# Substitutions in a nanobody against an Alistipes phosphopantetheinyl transferase

The target is the siderophore synthetase phosphopantetheinyl transferase subunit of an unclassified Alistipes, or possibly one domain of it.

Target sequence: MPLIYRSELPNGLIALWKIDESETELRSLCTPQERIYASERLTTGNRRKEWLAWHALLHETTSQAETGYDPNGAPVLKSGEYIGVSHTKGYAAVIIAKTPCAVDIELRNRNFLKAAPKYLSPDERQRFGTEGDLPGKIWCAKETLYKWARIPETDFLRDIRIDAVDPVYGTLRGTIREYGVTLQDCSNETLFMIYCFGNRIPERENR

Starting nanobody, numbered sequentially along the chain: DVQLVESGGGLVQPGGSLRLSCAASESNIFFPQEAWYRQGPGEQRELVAVISYDGRTRYADSVKGRFTISRDNAKNMVYLLMSNLRPEDTAVYYCNRIGHVPWGQGTQVTVSS

Computed backbone of the complex, before any changes:
């Protein structure tokens, strides 16, 4: 089944698609314009399937599915709502909201510890450890924060901090530069999947 | 859209037990975190129990030791086993995904002698 997760959010939606379809099947779920774009602009079969899949996901989840790209190459909705997209081998995810939003998905079997010196601070290693799921979830959360905030020249180690994790409610609290947000963890046994939404409001100290 | 349907409510004497069930309308959709809430007469809806996808749980203090939340991921079912029921447990019980806005009809639990 292609759609494997969908949730209504207070001001949007989030969804996950398992890519079981052939490229031909995915093309049949897309517009002629999308099919042309995929053929002309996307050079590898995996990239085409992932691109077609998240567009098919859009058509399944919203009537306002027409997209474009901003100057930095990030997708935008022509409806004016915010969109976040993430894809990996075999999966595509989309978040749509009336506020800035982002989603990140990662395969669980990736070696997250290899890059850990570049994104896990000494404090984070002490507080959360380096065993089990937490390195991958923290990486995924920091990718989500980065995409949500859209601040240029952000360093994952220096500029992004995970402040708290609640594995029962499936939440994380994170800060990027002066902005904080709660992130939602809807991971399963195959994927880390983390999203957030909200206006960027500085977490100023008392003034 | 995916709907959650509550069932298993009823009238029970103090000290009795009930098992509530929560089912999704589509069996291929997974649920990362599921929760049971309740709303008594004139009260706000309160969180009762939560279960993560991998089976970790948390309970409200008022029900800890008496209620057990569980899930069957193969059947996309979530359950609330309520034991040693008290009159103050009388409420409409709702299941919902954490962060999901639409609420179902709920199922009434009445604890009365």
């Amino acid at each position: 089944m292609p759609l494997i997760y969908r949730s209504e959010l207070p001001n949007g939606l989030i969804a996950l698609w398992k890519i079981d379809e052939s490229e031909t099947e995915l093309r049949s779920l897309c517009t002629p314009q999308e099919r042309i774009y995929a053929s002309e602009r996307l050079t590898t079969g995996n990239r085409r399937k992932e691109w077609l899949a998240w567009h098919a996901l859009l058509h399944e989840t919203t009537s306002q599915a027409e997209t474009g790209y901003d100057p930095n190459g990030a997708p935008v909705l022509k409806s004016g709502e915010y969109i976040g997209v993430s894809h990996t081998k075999g999966y595509a995810a989309v978040i749509i909201a009336k506020t800035p939003c982002a989603v990140d998905i990662e395969l669980r079997n990736r070696n997250f510890l290899k890059a850990a010196p570049k994104y896990l601070s000494p404090d984070e290693r002490q507080r959360f450890g380096t065993e089990g799921d937490l390195p991958g979830k923290i990486w995924c959360a920091k990718e989500t924060l980065y995409k949500w905030a859209r601040i240029p020249e952000t360093d994952f180690l220096r500029d992004i901090r995970i402040d708290a994790v609640d594995p029962v409610y499936g939440t994380l609290r994170g800060t990027i530069r002066e902005y904080g947000v709660t992130l939602q963890d809807c991971s399963n046994e195959t994927l880390f999947m983390i999203y957030c939404f909200g206006n960027r409001i500085p977490e100023r100290e008392n003034r | 859209d995916v709907q959650l349907v509550e069932s298993g409510g009823g009238l029970v004497q103090p000290g009795g037990s009930l098992r509530l069930s929560c089912a999704a309308s589509e069996s291929n959709i997974f649920f990362p975190q599921e929760a049971w809430y309740r709303q008594g007469p004139g009260e706000q809806r309160e969180l009762v129990a939560v279960i993560s996808y991998d089976g970790r749980t948390r309970y409200a203090d008022s029900v800890k030791g008496r209620f057990t939340i569980s899930r069957d991921n193969a059947k996309n079912m979530v359950y609330l086993l309520m034991s040693n029921l008290r009159p103050e447990d009388t409420a409409v019980y709702y299941c919902n995904r954490i962060g999901h806005v639409p609420w179902g009809q709920g199922t009434q639990v009445t604890v009365s002698s």

All structures and effects here are computed predictions, not measurements, and real binding may differ.

## F30S

The binder's F30, in CDR1, lies against target I4, Y5, L16 and N188, and shares a backbone hydrogen bond with I4. Computed binding for F30S is far weaker. The mutant has no reliable placement on the target, probably because small, polar serine cannot cover this largely hydrophobic patch.

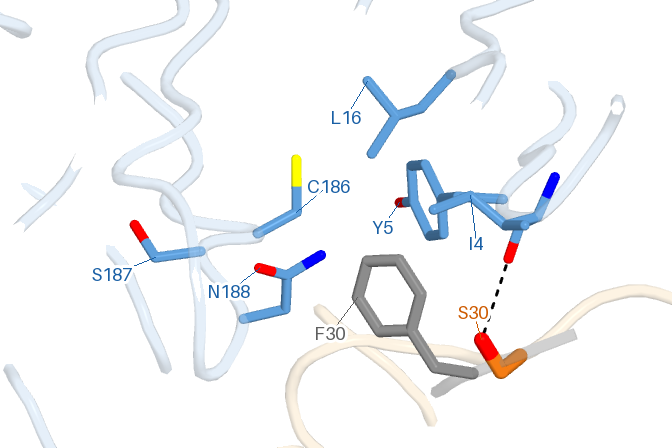
F30S, with the old side chain gray, the new one orange and target residues, including I4, Y5 and L16, blue. The close-ups each come from a single predicted structure, whose polar contacts are dashed; the discussion ignores those that don't recur across predictions.

## F30L, S52E and R58F

F30L joins two CDR2 substitutions. The binder's S52 grazes target P167 and V168, while its R58 forms a salt bridge with target D166 and rests on V168 and Y169. With all three, predicted affinity falls sharply. No convincing complex emerges; losing the ring at 30 or the charge at 58 could each be responsible.

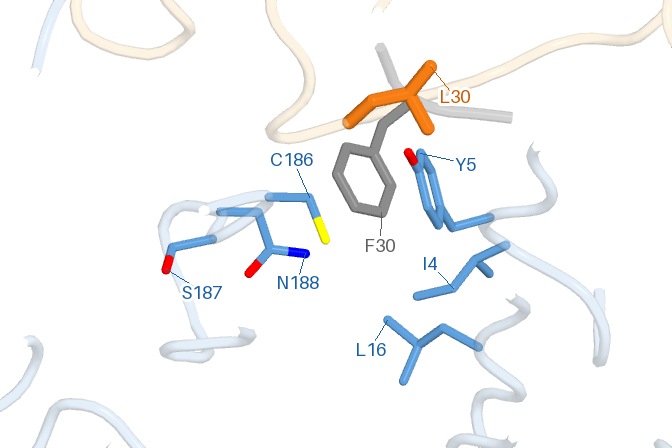
F30L overlaid on the parent's pose, near target I4, Y5 and L16.

## F30H

Histidine offers a different ring where the binder's F30 meets target I4, Y5 and L16. Following F30H, the modelled complex shows severely impaired binding. Its arrangement is uncertain, suggesting that a smaller, more polar ring cannot stand in for phenylalanine.

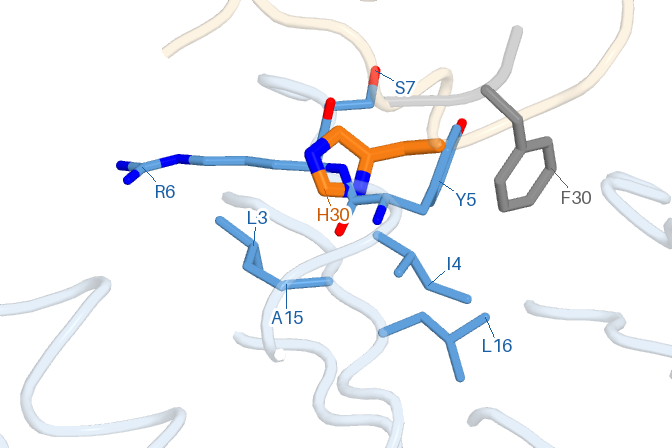
F30H overlaid on the parent's pose, near target I4, Y5, R6 and L16.

## R58N

Asparagine replaces the binder arginine that pairs with target D166. R58N is computed to bind much more weakly. The nanobody finds no dependable position, plausibly because a short, neutral amide cannot form the salt bridge.

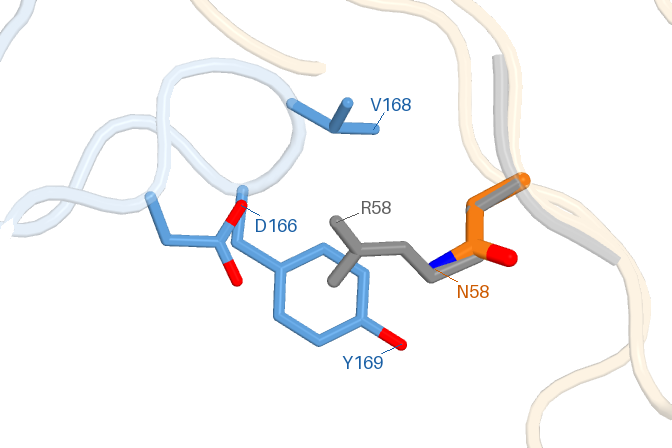
R58N overlaid on the parent's pose, near target D166, V168 and Y169.

## F30Y

Tyrosine adds just a hydroxyl to the binder ring that contacts target I4, Y5, L16 and N188. With F30Y, expected affinity drops steeply. No clear binding mode remains, so the patch may have no room or hydrogen-bond partner for a polar tip.

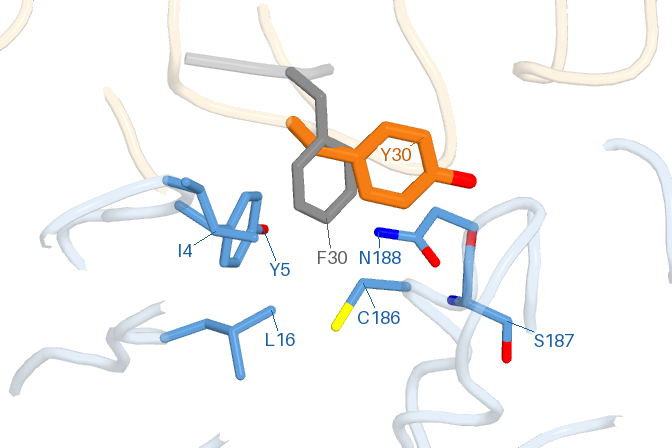
F30Y overlaid on the parent's pose, near target I4, Y5, L16 and N188.

## R58E

Glutamate reverses the binder's charge opposite target D166. Following R58E, predicted binding is heavily impaired. The complex is poorly defined, consistent with repulsion replacing attraction. The starting nanobody is still the parent sequence.

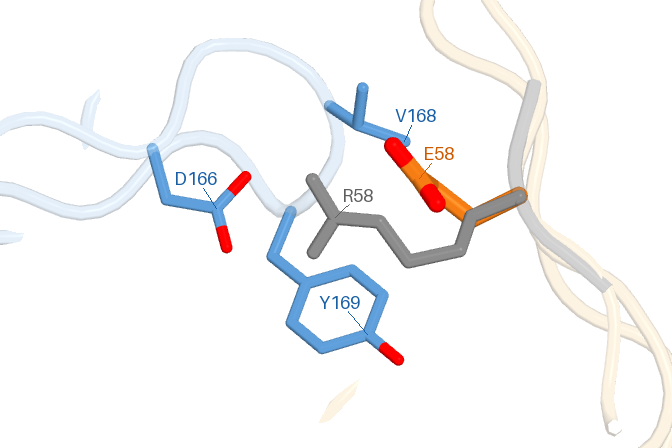
R58E overlaid on the parent's pose, near target D166, V168 and Y169.

## Y53L

The binder's Y53, in CDR2, leans on target loop residues N188 and E189 and hydrogen-bonds to E189. The computation for Y53L gives tighter binding, and this mutant becomes the parent sequence.

Leucine keeps only the N188 contact, while the binder's P102, in CDR3, gains one with target E8. The binder may settle a little differently, but the local contacts do not explain the gain.

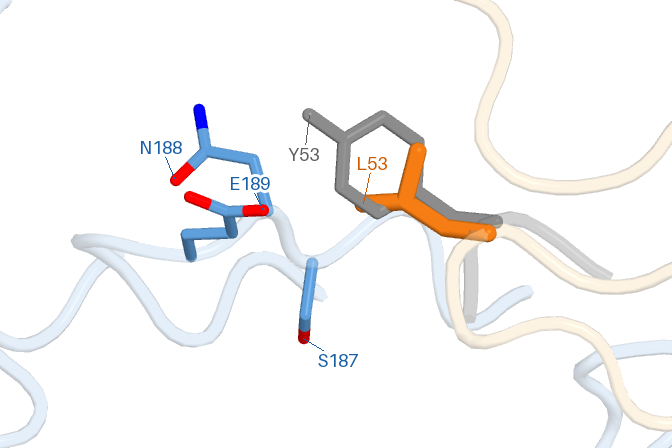
Y53L beside target S187, N188 and E189.

## Q33S

In CDR1, the binder's Q33 touches target Y169 and G170 and hydrogen-bonds to the backbone of D185. With Q33S, predicted affinity falls.

Serine still touches target Y169 but bonds to the V168 backbone instead. Binder N28 and F30 lose their hydrogen bonds to the target backbone, and F30 leaves target L16. Glutamine's longer reach may help hold the loop in place.

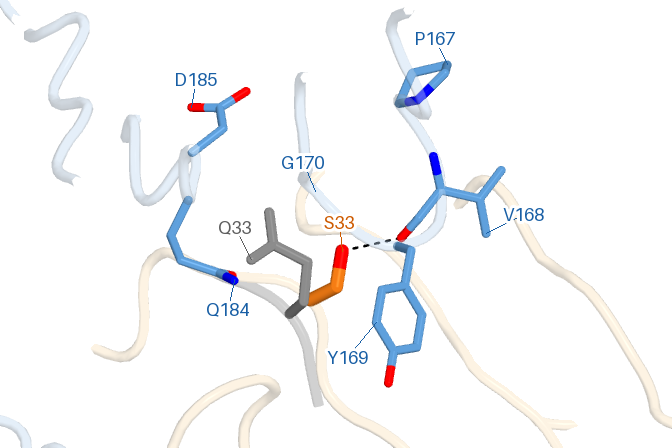
Q33S beside target V168, Y169, G170 and D185.

## F31A, Q33S and R56L

Q33S returns alongside substitutions at binder F31, which has no lasting target contact, and R56, which rests on target P167. Following all three, modelled binding is essentially unchanged, and the parent sequence stays.

S33 again bonds to the target's V168 backbone, and L56 covers target P167 and V168. The binder's N28 and F30 hydrogen bonds disappear again, as does L53's contact with target N188. F31A, R56L or both seem to offset the cost of Q33S.

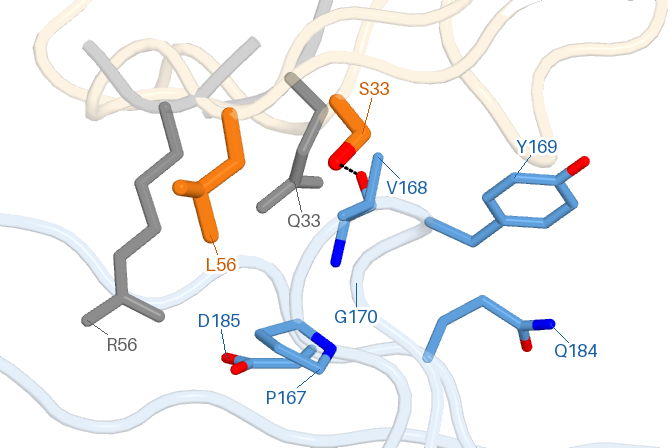
Q33S and R56L beside target P167, V168 and Y169.

## P32E, Q33P and D54E

The binder's P32 sits against target Y5 and C186, its Q33 reaches the target's D185 backbone, and its D54 has no steady partner. Computed binding for this mutant is far weaker.

E32 hydrogen-bonds to target Y5, and P33 lies against target V168, Y169 and G170 without the D185 bond. Binder F31 and V101 gain contacts, but N28 loses its bond to target L3, and F30 lets go of target I4. The new contacts apparently cannot make up for a disturbed CDR1.

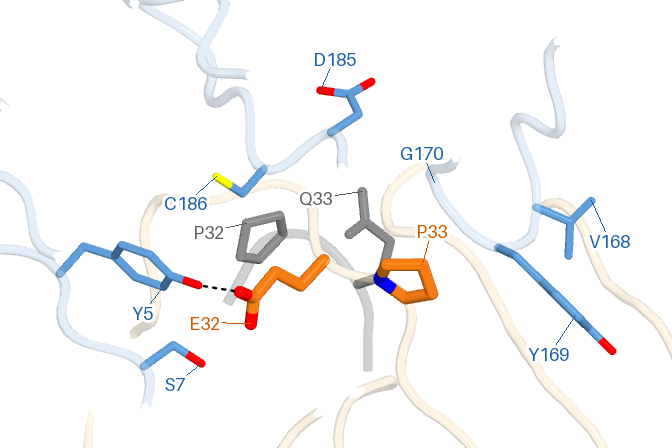
Q33P and P32E beside target Y5, Y169, D185 and C186.

## R56V

Valine replaces the binder's CDR2 arginine that touches target P167. With R56V, expected affinity declines. The new side chain meets target V168 instead, suggesting that it is too short to reach P167.

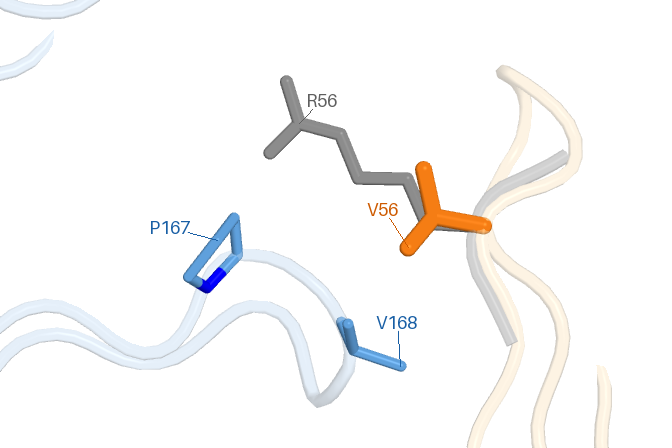
R56V beside target P167 and V168.

## R56L, T57S and R97Q

Binder R56 contacts target P167, T57 brushes target V168, and R97, in CDR3, hydrogen-bonds to the backbone of target R6. Following these substitutions, the complex shows improved predicted binding, and all three join Y53L in the parent sequence.

L56 keeps the P167 contact, S57 still brushes V168, and Q97 only skims target Y5, R6 and S7. Binder N28 gains packing against target M1. Leucine may suit the nonpolar proline, and less positive charge near target R6 may help, but no single substitution can be credited.

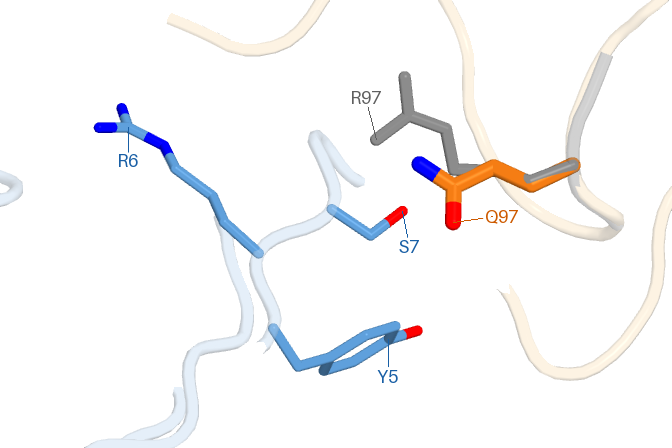
R97Q beside target Y5, R6 and S7.

## R58Y

Tyrosine puts a neutral ring where binder R58 engages target D166, V168 and Y169. R58Y is computed to weaken binding greatly. The salt bridge is gone, the ring scarcely meets V168 and Y169, and binder Q33 loses a hydrogen bond to target Q184. Bulk seems a poor replacement for the charge pair.

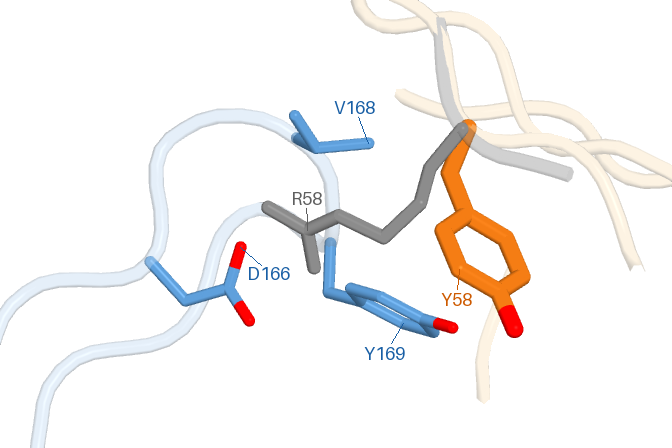
R58Y beside target D166, V168 and Y169.

## F30L, S52Y and R58K

This mutant alters binder F30 on the target's I4 patch, S52 beside target P167 and V168, and R58 opposite target D166. With the trio, predicted affinity plunges. No trustworthy complex forms, although 30 stays hydrophobic and 58 positive. Shape may matter at either site, or tyrosine may crowd position 52.

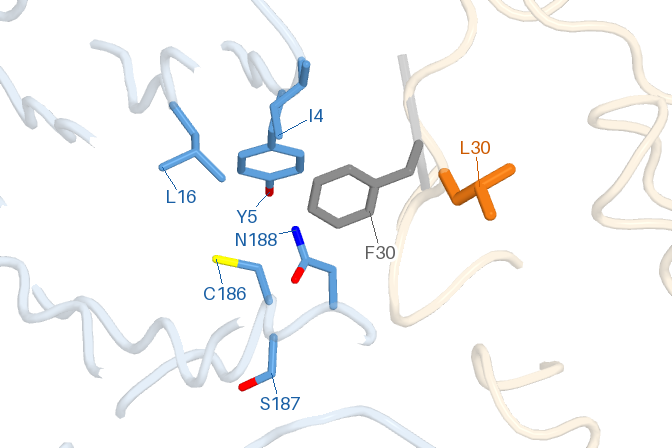
F30L overlaid on the parent's pose, near target I4, Y5 and L16.

## L53Y

The binder's L53, which touches target N188, reverts to tyrosine. Following L53Y, modelled binding improves, and the reversion enters the parent sequence.

Tyrosine again spans target N188 and E189 and hydrogen-bonds to E189. Those contacts cannot be the whole explanation, since the opposite swap helped earlier. The preference appears to depend on the background, which now includes L56, S57 and Q97.

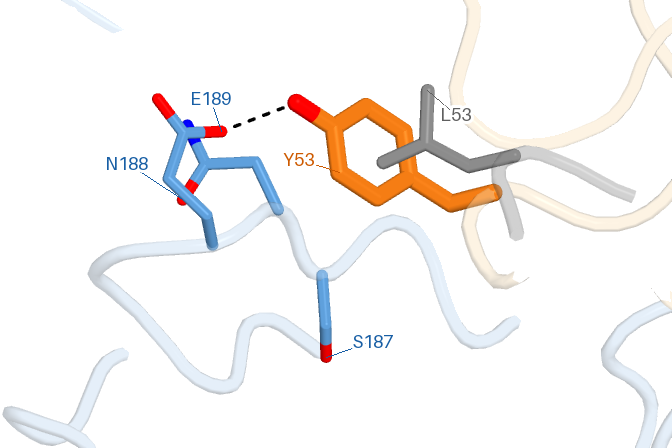
L53Y beside target S187, N188 and E189.

## P32V, L56Y and R58Y

Binder P32 contacts target Y5 and C186, L56 contacts target P167, and R58 pairs with target D166. The computation gives this mutant much weaker binding. Its placement is unresolved. R58Y, already damaging alone, could be enough to explain the loss.

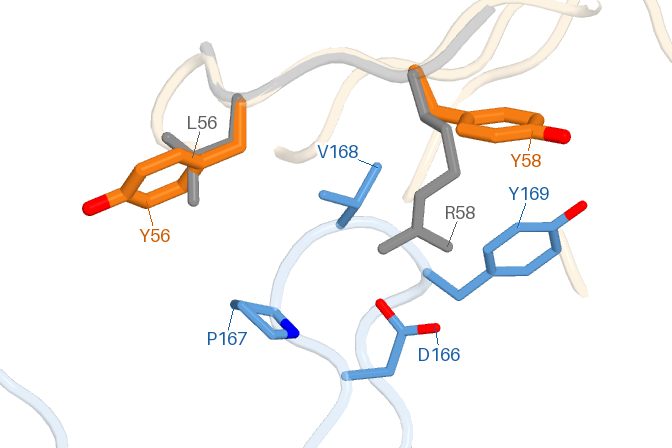
R58Y and L56Y overlaid on the parent's pose, near target D166, P167 and V168.

## S57P

The binder's S57 makes only glancing contact with target V168. With S57P, expected affinity falls dramatically. No reliable binding mode survives, which so light a contact does not explain. Proline restricts the backbone and removes its amide hydrogen, perhaps displacing the neighbouring L56 and R58.

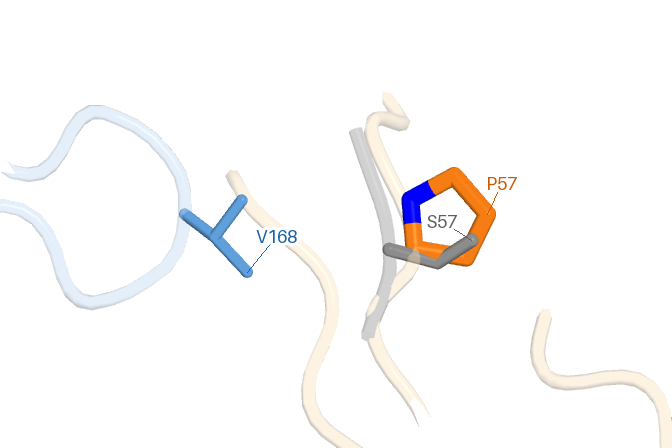
S57P overlaid on the parent's pose, near target V168.

## P32Y, Q33F and V101Y

Binder P32 rests on target Y5 and C186, and Q33 hydrogen-bonds to target Q184 and D185. In CDR3, V101 pairs backbones with target E8 and touches L9 and P10. Following these aromatic substitutions, predicted binding is severely impaired. The nanobody has no settled position, possibly because the rings overfill closely fitting sites.

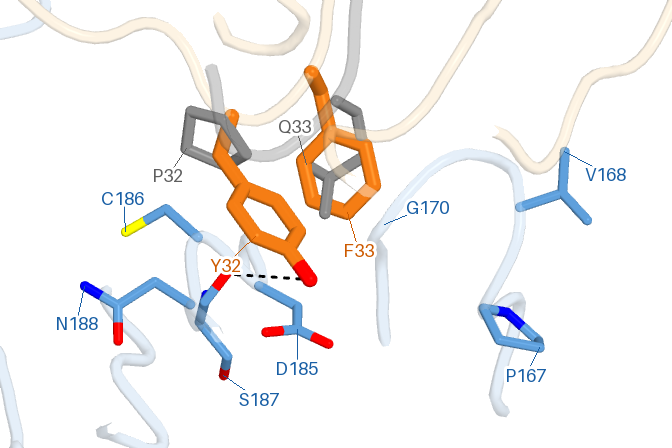
Q33F and P32Y near target V168, G170, D185 and C186.

## The resulting design: R56L, T57S and R97Q

The best design is the parent sequence left by L53Y. It differs from the start by R56L, T57S and R97Q, and is predicted to bind far better, through a confidently modelled interface.

Final sequence: DVQLVESGGGLVQPGGSLRLSCAASESNIFFPQEAWYRQGPGEQRELVAVISYDGLSRYADSVKGRFTISRDNAKNMVYLLMSNLRPEDTAVYYCNQIGHVPWGQGTQVTVSS

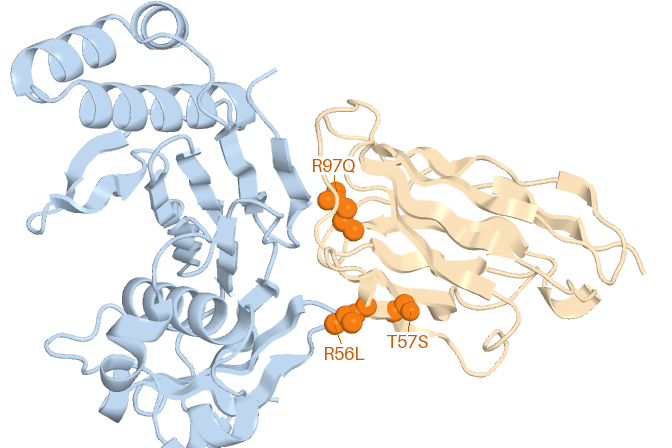
The whole final complex, with the target pale blue, the binder pale orange and side chains that differ from the start as orange spheres.

## What this target wants from a binder

The predictions most clearly favor phenylalanine at binder position 30, against target I4, Y5 and L16, and arginine at 58, paired with target D166. Every mutant that replaces either fares far worse.

They also favor glutamine at 33, reaching target Q184 and D185, and a side chain at 56 that reaches target P167, best seen as leucine together with S57 and Q97. In that background, tyrosine is preferred at 53, beside target N188 and E189. Binder P32 against target Y5, and H100 to P102 along target S7 to P10, extend the interface, though none is tested alone.

The predictions argue against polar groups at 30, loss of the positive charge at 58, valine at 56, proline at 57, and combinations that remodel 32 and 33 together.